# Shaping a minibinder for an enamine/imine deaminase

A glutamate near the end of a helix is the landmark of this site, offering a charged tip for hydrogen bonds and a short carbon stem to pack against. It belongs to our target, an enamine/imine deaminase from an unclassified Candidatus Heimdallarchaeota organism.

Target sequence: MLEVIKSDKGSPPGGHYSQGIKVGNFLFTAGQVPVDPITKKVVNGSIENETHQVMKNLAGVAEAAGTSLSNTVKTTVFLTDMRYFNGFNKVYAEYYPINPPARSTVMVGPLLRDVHIEIEAIIYIPYI

Starting binder, 85 residues: MKKKTLLFKELGKNKKTGIRAFALLQVVETKDGKKYFAIKQLIKKDGEPPVVIYNQPLEAKDEKEAIKKFREFVREMQEYYRRRN

Computed backbone of the complex, before any changes:
């Protein structure tokens, strides 16, 4: 029983995939990228600016699924350079002040649209 | 789904980022008519809409207990934000 999740607040899909899939009590998001969902443009200037936009996009997808970032179980963070880690981590922490999720952070090669960070998440959806 | 905000409190501001944090205590009514209390936390950067980053049901038998638990949550979070500065 799969449900496709779409949100005007999430990273617009740039290819043949869903922004999120709900199955049972879990949301699996596509990798969210630092694209402003209103303007459709890449957010530039710093890893901090990119991380803010990614986290806002994740929050939007979570909201569309009836949950919130506070129910995140796991994040997987793709950085194009580990020298971005401290800037990324500072911003990321603002979105998870309470019981931060499990996390993997790994270095990858170039990401599409010349962004420097992409984050996917598994988020619990409580039944209410 | 209907939501009514009972209390709204500022939690703090991160002076390095300019991000402000707030908490809300809400009564939420589901489509099948059940009611529950919830605590939400949101963050706001100047010039941007707020973002909900925390939304959890709050176990409480009545409004008085919910307010007490919410104020304890607020005190703990205000301490958290104070320490970050």
């Amino acid at each position: 029983m799969l449900e496709v999740i779409k949100s005007d607040k999430g990273s617009p899909p740039g290819g043949h995939y869903s922004q999120g899939i709900k199955v049972g009590n879990f949301l699996f998001t596509a990798g969210q990228v630092p694209v402003d969902p209103i303007t459709k443009k890449v957010v530039n200037g710093s890893i901090e600016n990119e991380t803010h936009q990614v986290m806002k996009n994740l929050a939007g997808v979570a909201e569309a699924a009836g949950t919130s970032l506070s129910n995140t179980v796991k994040t997987t963070v793709f950085l194009t350079d580990m020298r971005y880690f401290n800037g990324f981590n500072k911003v990321y922490a603002e979105y998870y002040p309470i019981n931060p999720p499990a996390r993997s952070t790994v270095m990858v090669g170039p990401l599409l649209r010349d962004v420097h960070i992409e984050i996917e998440a598994i988020i619990y959806i409580p039944y209410i | 789904m209907k939501k009514k905000t009972l209390l709204f409190k500022e939690l703090g501001k991160n002076k390095k980022t300019g991000i402000r944090a707030f908490a809300l205590l809400q009564v939420v009514e589901t489509k099948d008519g059940k009611k529950y209390f919830a605590i939400k936390q949101l963050i706001k950067k100047d010039g941007e809409p707020p973002v909900v980053i925390y939304n959890q049901p709050l176990e409480a038998k009545d409004e008085k207990e919910a307010i007490k638990k919410f104020r304890e949550f607020v005190r703990e979070m205000q301490e958290y934000y104070r320490r970050r500065n």

All structures and binding effects here are computed, so read them as plausible estimates rather than measurements.

That glutamate is the target's Glu94, initially met by binder residues Asn14, Ile19, Ile43 and Arg84. The binder's fourth strand runs along the target's Ser68–Asn71 loop, while its helix covers the target's Pro97 and Ile98. Each variant modifies the best design so far and is compared with it.

## 1. I19V

I19V makes no appreciable difference in the calculation. On the binder's second strand, Ile19 touches target His52 and Glu94, while the shorter valine reaches only Glu94. Binder Thr17 gains a hydrogen bond to Glu94, perhaps compensating. The starting design stays.

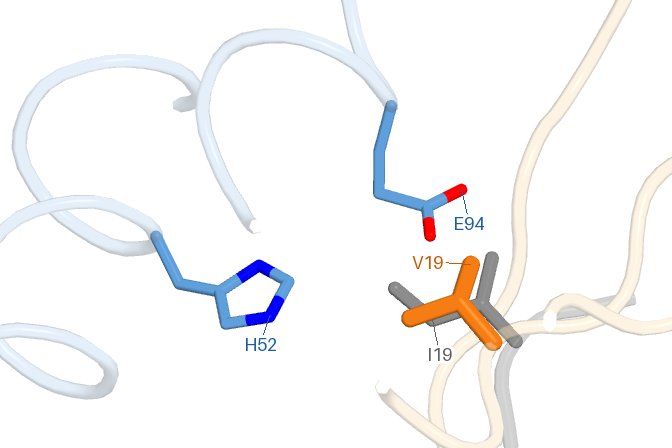
I19V near target His52 and Glu94, with the old side chain gray, the new one orange and target residues blue. Each close-up shows one of several predicted models, with close polar atoms joined by dashes; the description keeps to bonds found in a majority of the models.

## 2. Y36V, Y54I, N55T

With Y36V, Y54I and N55T, the binder is predicted to bind far more weakly. Previously, its Tyr36 lay against target Ile128, its Tyr54 against Ser70 and Ile98, and its Asn55 made backbone hydrogen bonds to Ser68 and Ser70. The variant has no reliable bound arrangement, so the new contacts cannot be read.

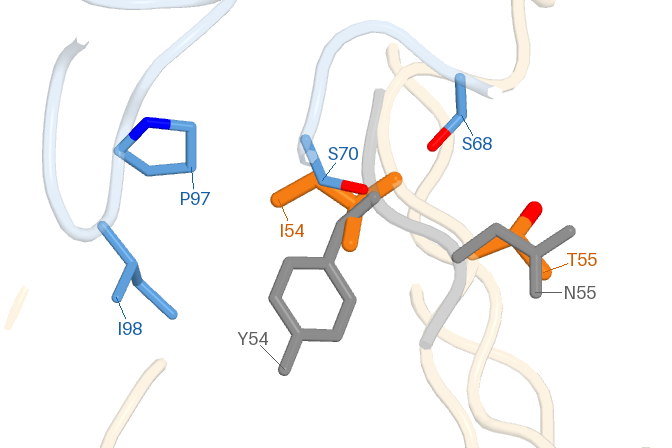
Y54I and N55T with target Ser68, Ser70, Pro97 and Ile98.

## 3. I19F, V27F, M77Y

The calculation favors I19F, V27F and M77Y together, and all three are carried forward. Binder Phe19 retains target His52 and Glu94, while Tyr77 on the binder's helix covers target Pro97 as well as the Ile98 that methionine reached. Binder position 27 has no lasting target contact either way. Broader aromatic surfaces plausibly help, but no single replacement can be credited.

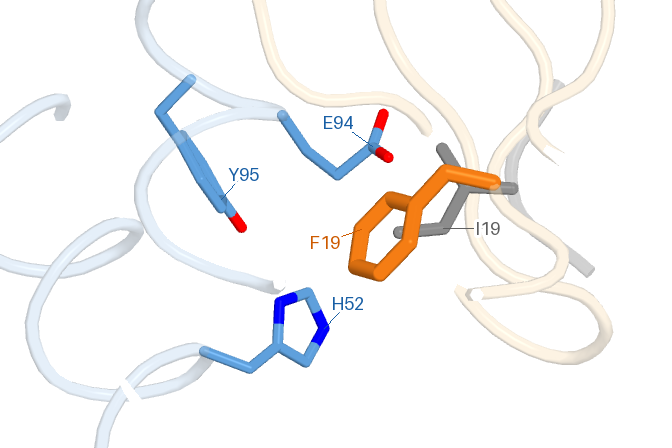
I19F beside target His52, Glu94 and Tyr95.

## 4. N14S, K16E

The pair N14S and K16E outperforms in silico and joins the best design so far. On the binder's first strand, Ser14 preserves asparagine's hydrogen bond to target Glu94, though not its packing. In the following loop, Glu16 rests against target Lys90, where lysine had no stable contact. Opposite charges may help, although no salt bridge appears and the replacements are not separated.

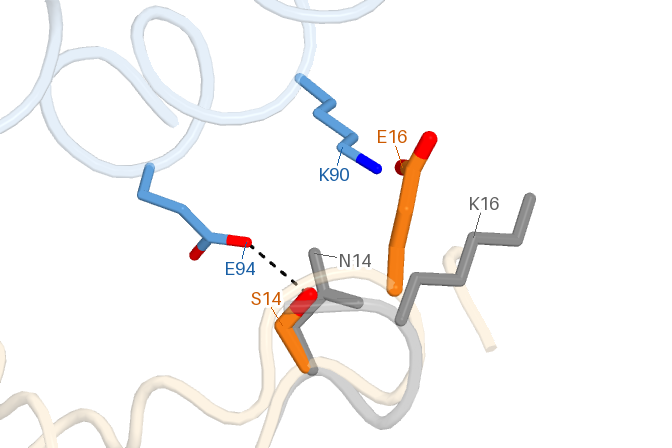
N14S and K16E near target Lys90 and Glu94.

## 5. Y81W, R84H

Y81W with R84H is disfavored by the calculation. In the binder's helix, Tyr81 only grazed target Glu94 and Pro97, but Arg84 formed a salt bridge with Glu94. Neither new residue holds a target contact. Histidine is shorter and mostly neutral, making the lost bridge a likely cause.

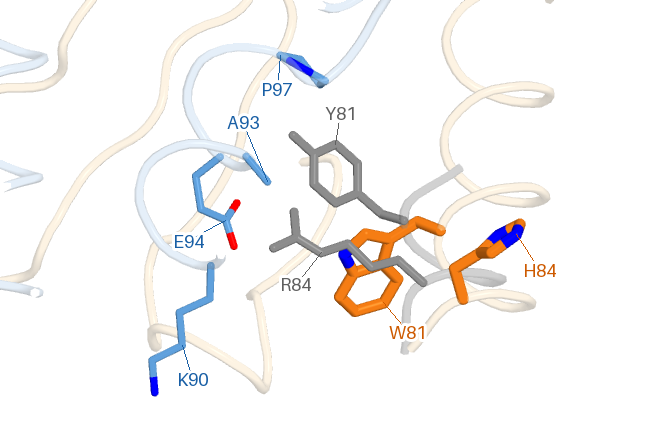
R84H and Y81W with target Lys90, Ala93, Glu94 and Pro97.

## 6. K34I, I53N, Y80S

Combining K34I, I53N and Y80S underperforms badly in silico. Binder Ile34 loses lysine's hydrogen bond to the backbone of target Ile128. On the fourth strand, Asn53 gains a bond to target Tyr95's backbone but gives up Pro97. The binder's Ser80 still hydrogen-bonds to Pro97's backbone, yet lacks tyrosine's packing on Pro97 and Ile98. Polar contacts seem a poor substitute for covering this nonpolar patch.

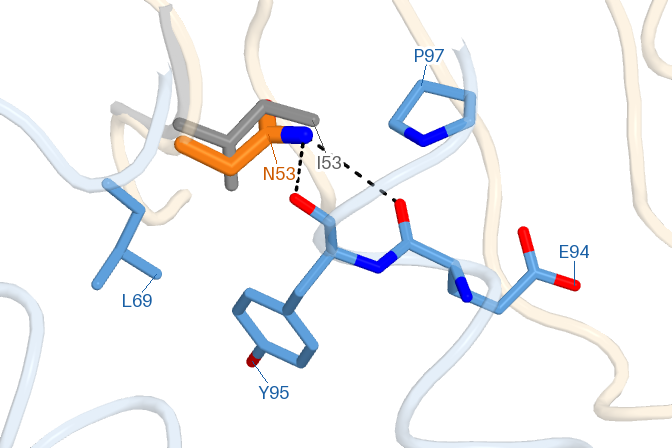
I53N among target Leu69, Glu94, Tyr95 and Pro97.

## 7. F19R, I53L, Y80V

F19R, I53L and Y80V give much weaker predicted binding. Binder Arg19 hydrogen-bonds to target His52, but leaves Glu94 and brings positive charge close to target Lys56. Binder Leu53 retains isoleucine's partners, while Val80 keeps its packing without the hydrogen bond to target Pro97. Repulsion, altered shape and the missing bond could all contribute.

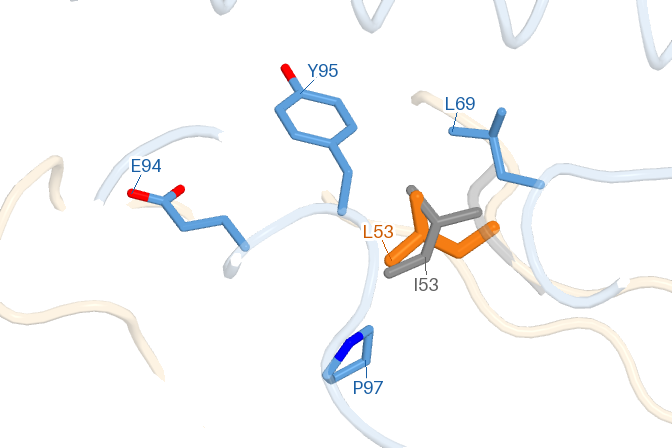
I53L beside target Leu69, Glu94, Tyr95 and Pro97.

## 8. I43V

I43V comes out about even in silico, so isoleucine stays. Shortening this residue on the binder's third strand preserves contact with target Tyr95 but loses Glu94. Binder Phe19 now also touches Tyr95, possibly making up the difference.

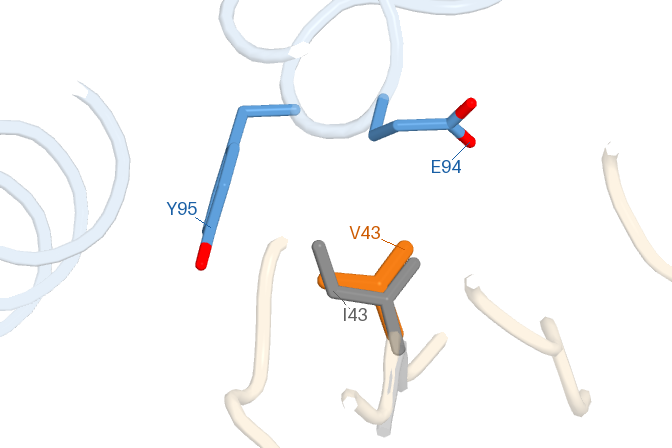
I43V next to target Glu94 and Tyr95.

## 9. F19L

F19L is predicted to bind more weakly. Binder Phe19 spans target His52 and Glu94, whereas leucine touches only Glu94. Since I19V lost His52 at no apparent cost, that contact alone is an incomplete explanation; the flat ring may simply fit this surface better.

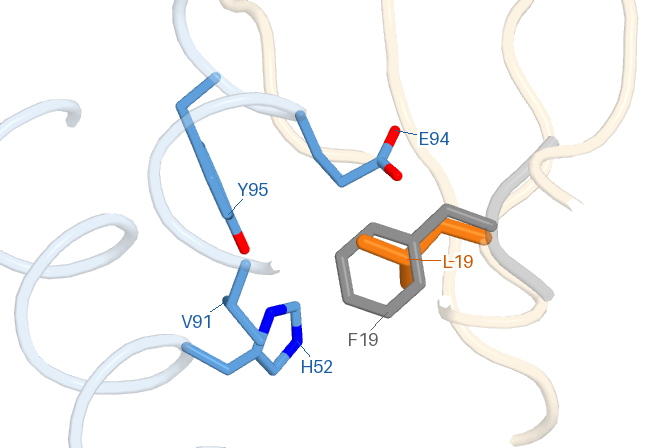
F19L with target His52, Val91, Glu94 and Tyr95.

## 10. Y80R

The calculation disfavors Y80R. Binder Tyr80 covers target Pro97 and Ile98 and hydrogen-bonds to Pro97's backbone, while arginine merely brushes Ile98. A flexible, charged side chain seems ill suited to a spot where tyrosine supplies both packing and a polar bond.

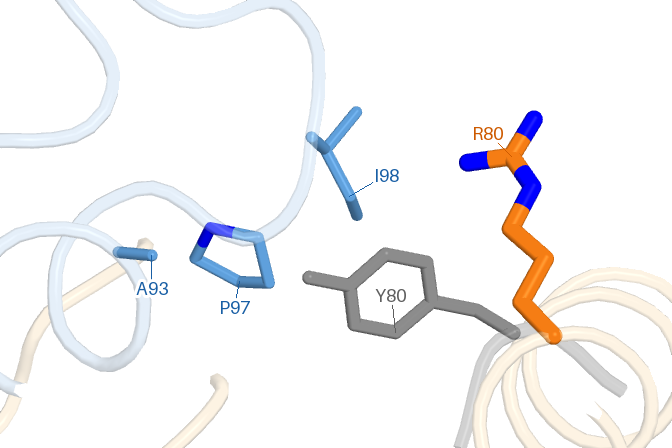
Y80R near target Ala93, Pro97 and Ile98.

## 11. Q56N

Q56N is predicted to bind more tightly and is carried forward. Both amides on the binder's fourth strand hydrogen-bond to target Ser70 and Asn71, and neighboring binder Asn55 actually loses its bond to Ser70. The contacts do not explain the gain, though a shorter side chain may have less flexibility to surrender on binding.

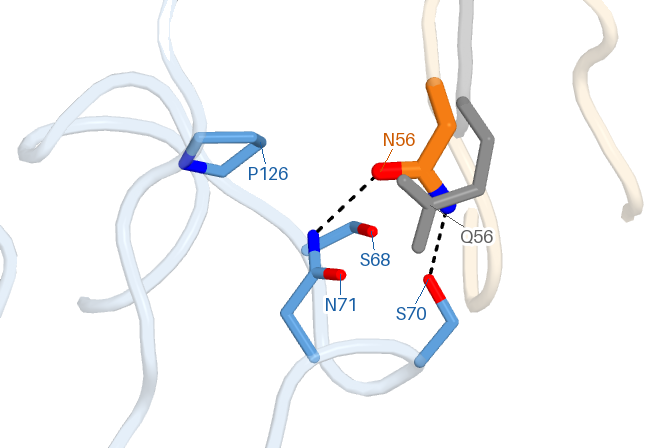
Q56N with target Ser68, Ser70, Asn71 and Pro126.

## 12. I43T

With I43T, predicted binding hardly moves, and the replacement is not kept. Like valine, binder Thr43 holds target Tyr95 and releases Glu94, while binder Phe19 picks up Tyr95. This position apparently tolerates smaller beta-branched residues, even a polar one.

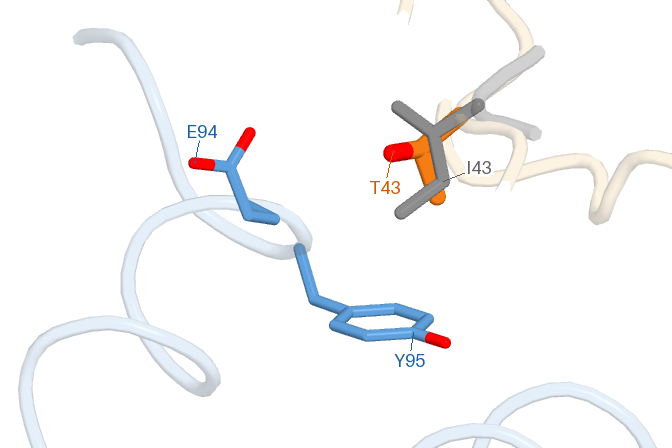
I43T beside target Glu94 and Tyr95.

## 13. E16D, F19P

E16D plus F19P underperforms in silico. The binder's shorter Asp16 no longer holds target Lys90, and Pro19 keeps Glu94 but not His52. Binder Ser14 and Thr17 also lose their hydrogen bonds to Glu94. Proline lacks a backbone NH and may distort the strand and adjoining loop.

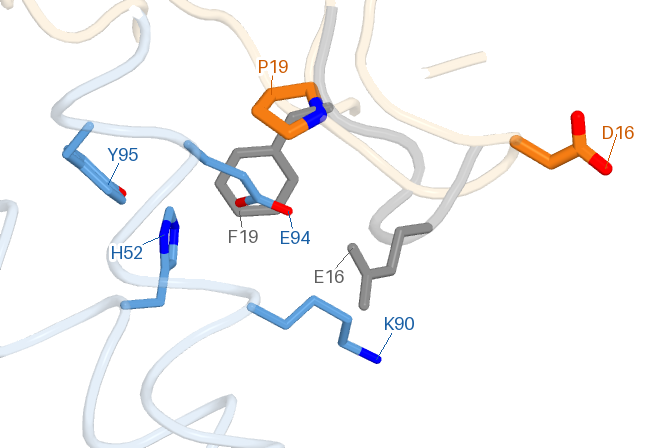
F19P and E16D with target His52, Lys90, Glu94 and Tyr95.

## 14. P49E, Y77H

The calculation is largely indifferent to P49E with Y77H, and neither is retained. Binder loop position 49 has no persistent target contact before or after. Binder His77 keeps target Ile98 but loses Pro97, suggesting that tyrosine's extra reach is dispensable here.

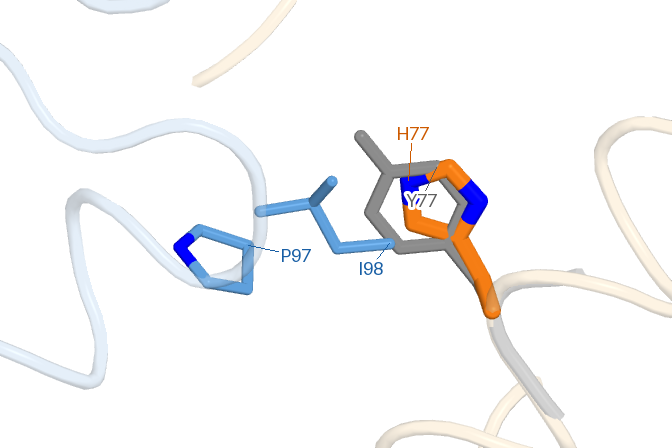
Y77H by target Pro97 and Ile98.

## 15. Y54H, N55V, Y81Q

Y54H, N55V and Y81Q are strongly disfavored by the calculation. Binder His54 extends beyond target Ser70 to Leu69, Tyr95 and Pro97, Val55 adds a backbone bond to Ser70, and Gln81 bonds to Pro97's backbone. However, binder Ile53 loses its backbone pairing with Ser70, and binder Asn56 its bond to Asn71. The new contacts may come at the price of a displaced strand.

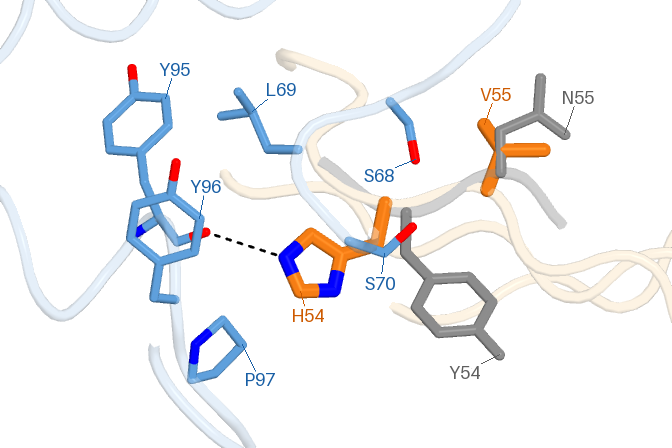
Y54H and N55V with target Ser68, Leu69, Ser70, Tyr95 and Pro97.

## 16. E16A, K45H, I53M

Predicted binding is far weaker with E16A, K45H and I53M. Binder Ala16 still touches target Lys90 but has no charge, and His45, in a binder loop, only skims the target His52 that lysine rested on. Binder Met53 retains isoleucine's contacts. These modest changes do not readily explain so large a drop.

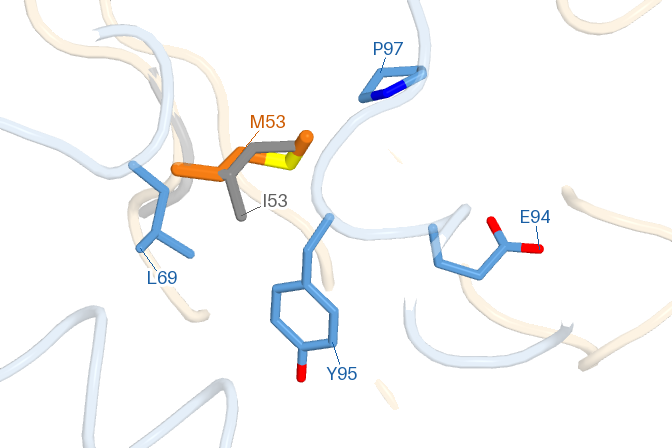
I53M among target Leu69, Glu94, Tyr95 and Pro97.

## 17. S14K, E16K, Q41N

S14K, E16K and Q41N together underperform by a wide margin in silico. Binder Lys14 touches target Glu94 without serine's hydrogen bond, Lys16 scarcely meets the like-charged target Lys90, and binder position 41 remains at the fringe of Pro97. Binder Arg84 also loses its salt bridge. Disrupted polar contacts around Glu94 are a plausible cause.

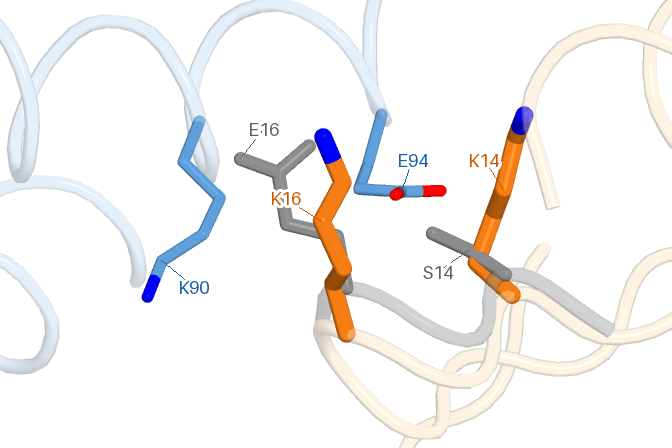
S14K and E16K near target Lys90 and Glu94.

## 18. I53Y

I53Y alone is heavily disfavored by the calculation. Binder Tyr53 keeps isoleucine's partners and adds target Ser68, Leu69 and Tyr96, but binder Lys34 and Tyr36 both lose target Ile128. The bulky ring may shift the whole binder, so extra local contact need not mean a better fit.

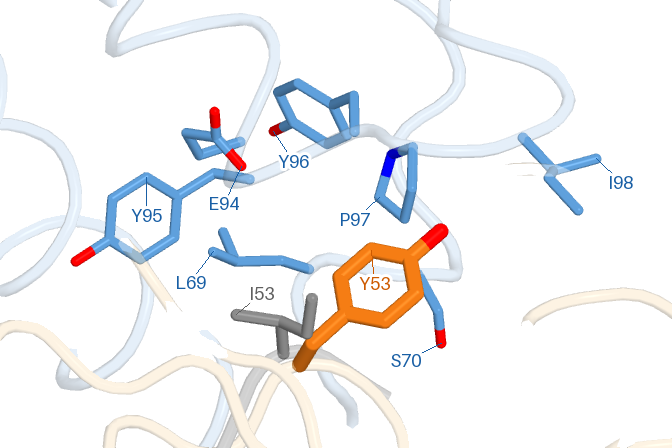
I53Y with target Leu69, Ser70, Tyr95, Tyr96 and Pro97.

## What this target wants

The best design overall is variant 11, carrying N14S, K16E, I19F, V27F, M77Y and Q56N. It has a confidently modelled interface and is predicted to bind far more tightly than the start.

Final sequence: MKKKTLLFKELGKSKETGFRAFALLQFVETKDGKKYFAIKQLIKKDGEPPVVIYNNPLEAKDEKEAIKKFREFVREYQEYYRRRN

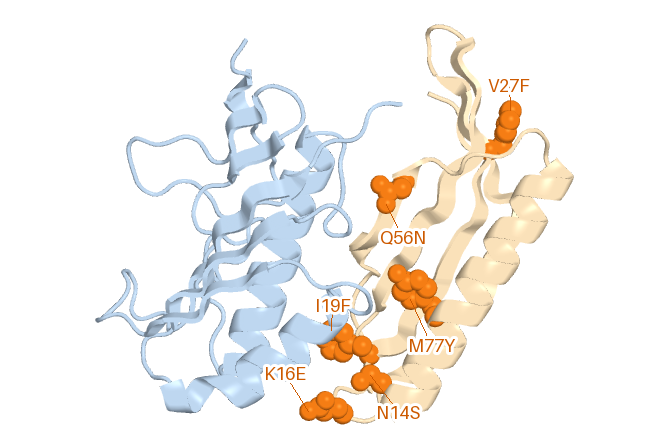
The final complex, with the target pale blue, the binder pale orange and side chains that differ from the start as orange spheres.

Around target Glu94, the predictions favor hydrogen bonds from the binder's Ser14 and Thr17, a salt bridge from its Arg84, and an aromatic Phe19 reaching across to target His52. Binder glutamates at 16 and 48 complement target Lys90 and Lys56.

Along the fourth strand, they favor isoleucine at binder position 53, pairing backbones with target Ser70 and packing on Tyr95 and Pro97. Every variant altering it fares far worse, though only tyrosine is tested alone. A short amide at binder position 56 suits target Ser70 and Asn71. On the helix, binder Tyr80 gives target Pro97 and Ile98 the cover they appear to need, while binder positions 43 and 77 look more forgiving.

The predictions argue against positive charge near the target's lysines, stripping the ring from binder positions 19 or 80, and adding contacts at the expense of the backbone pairing or the hold on target Ile128.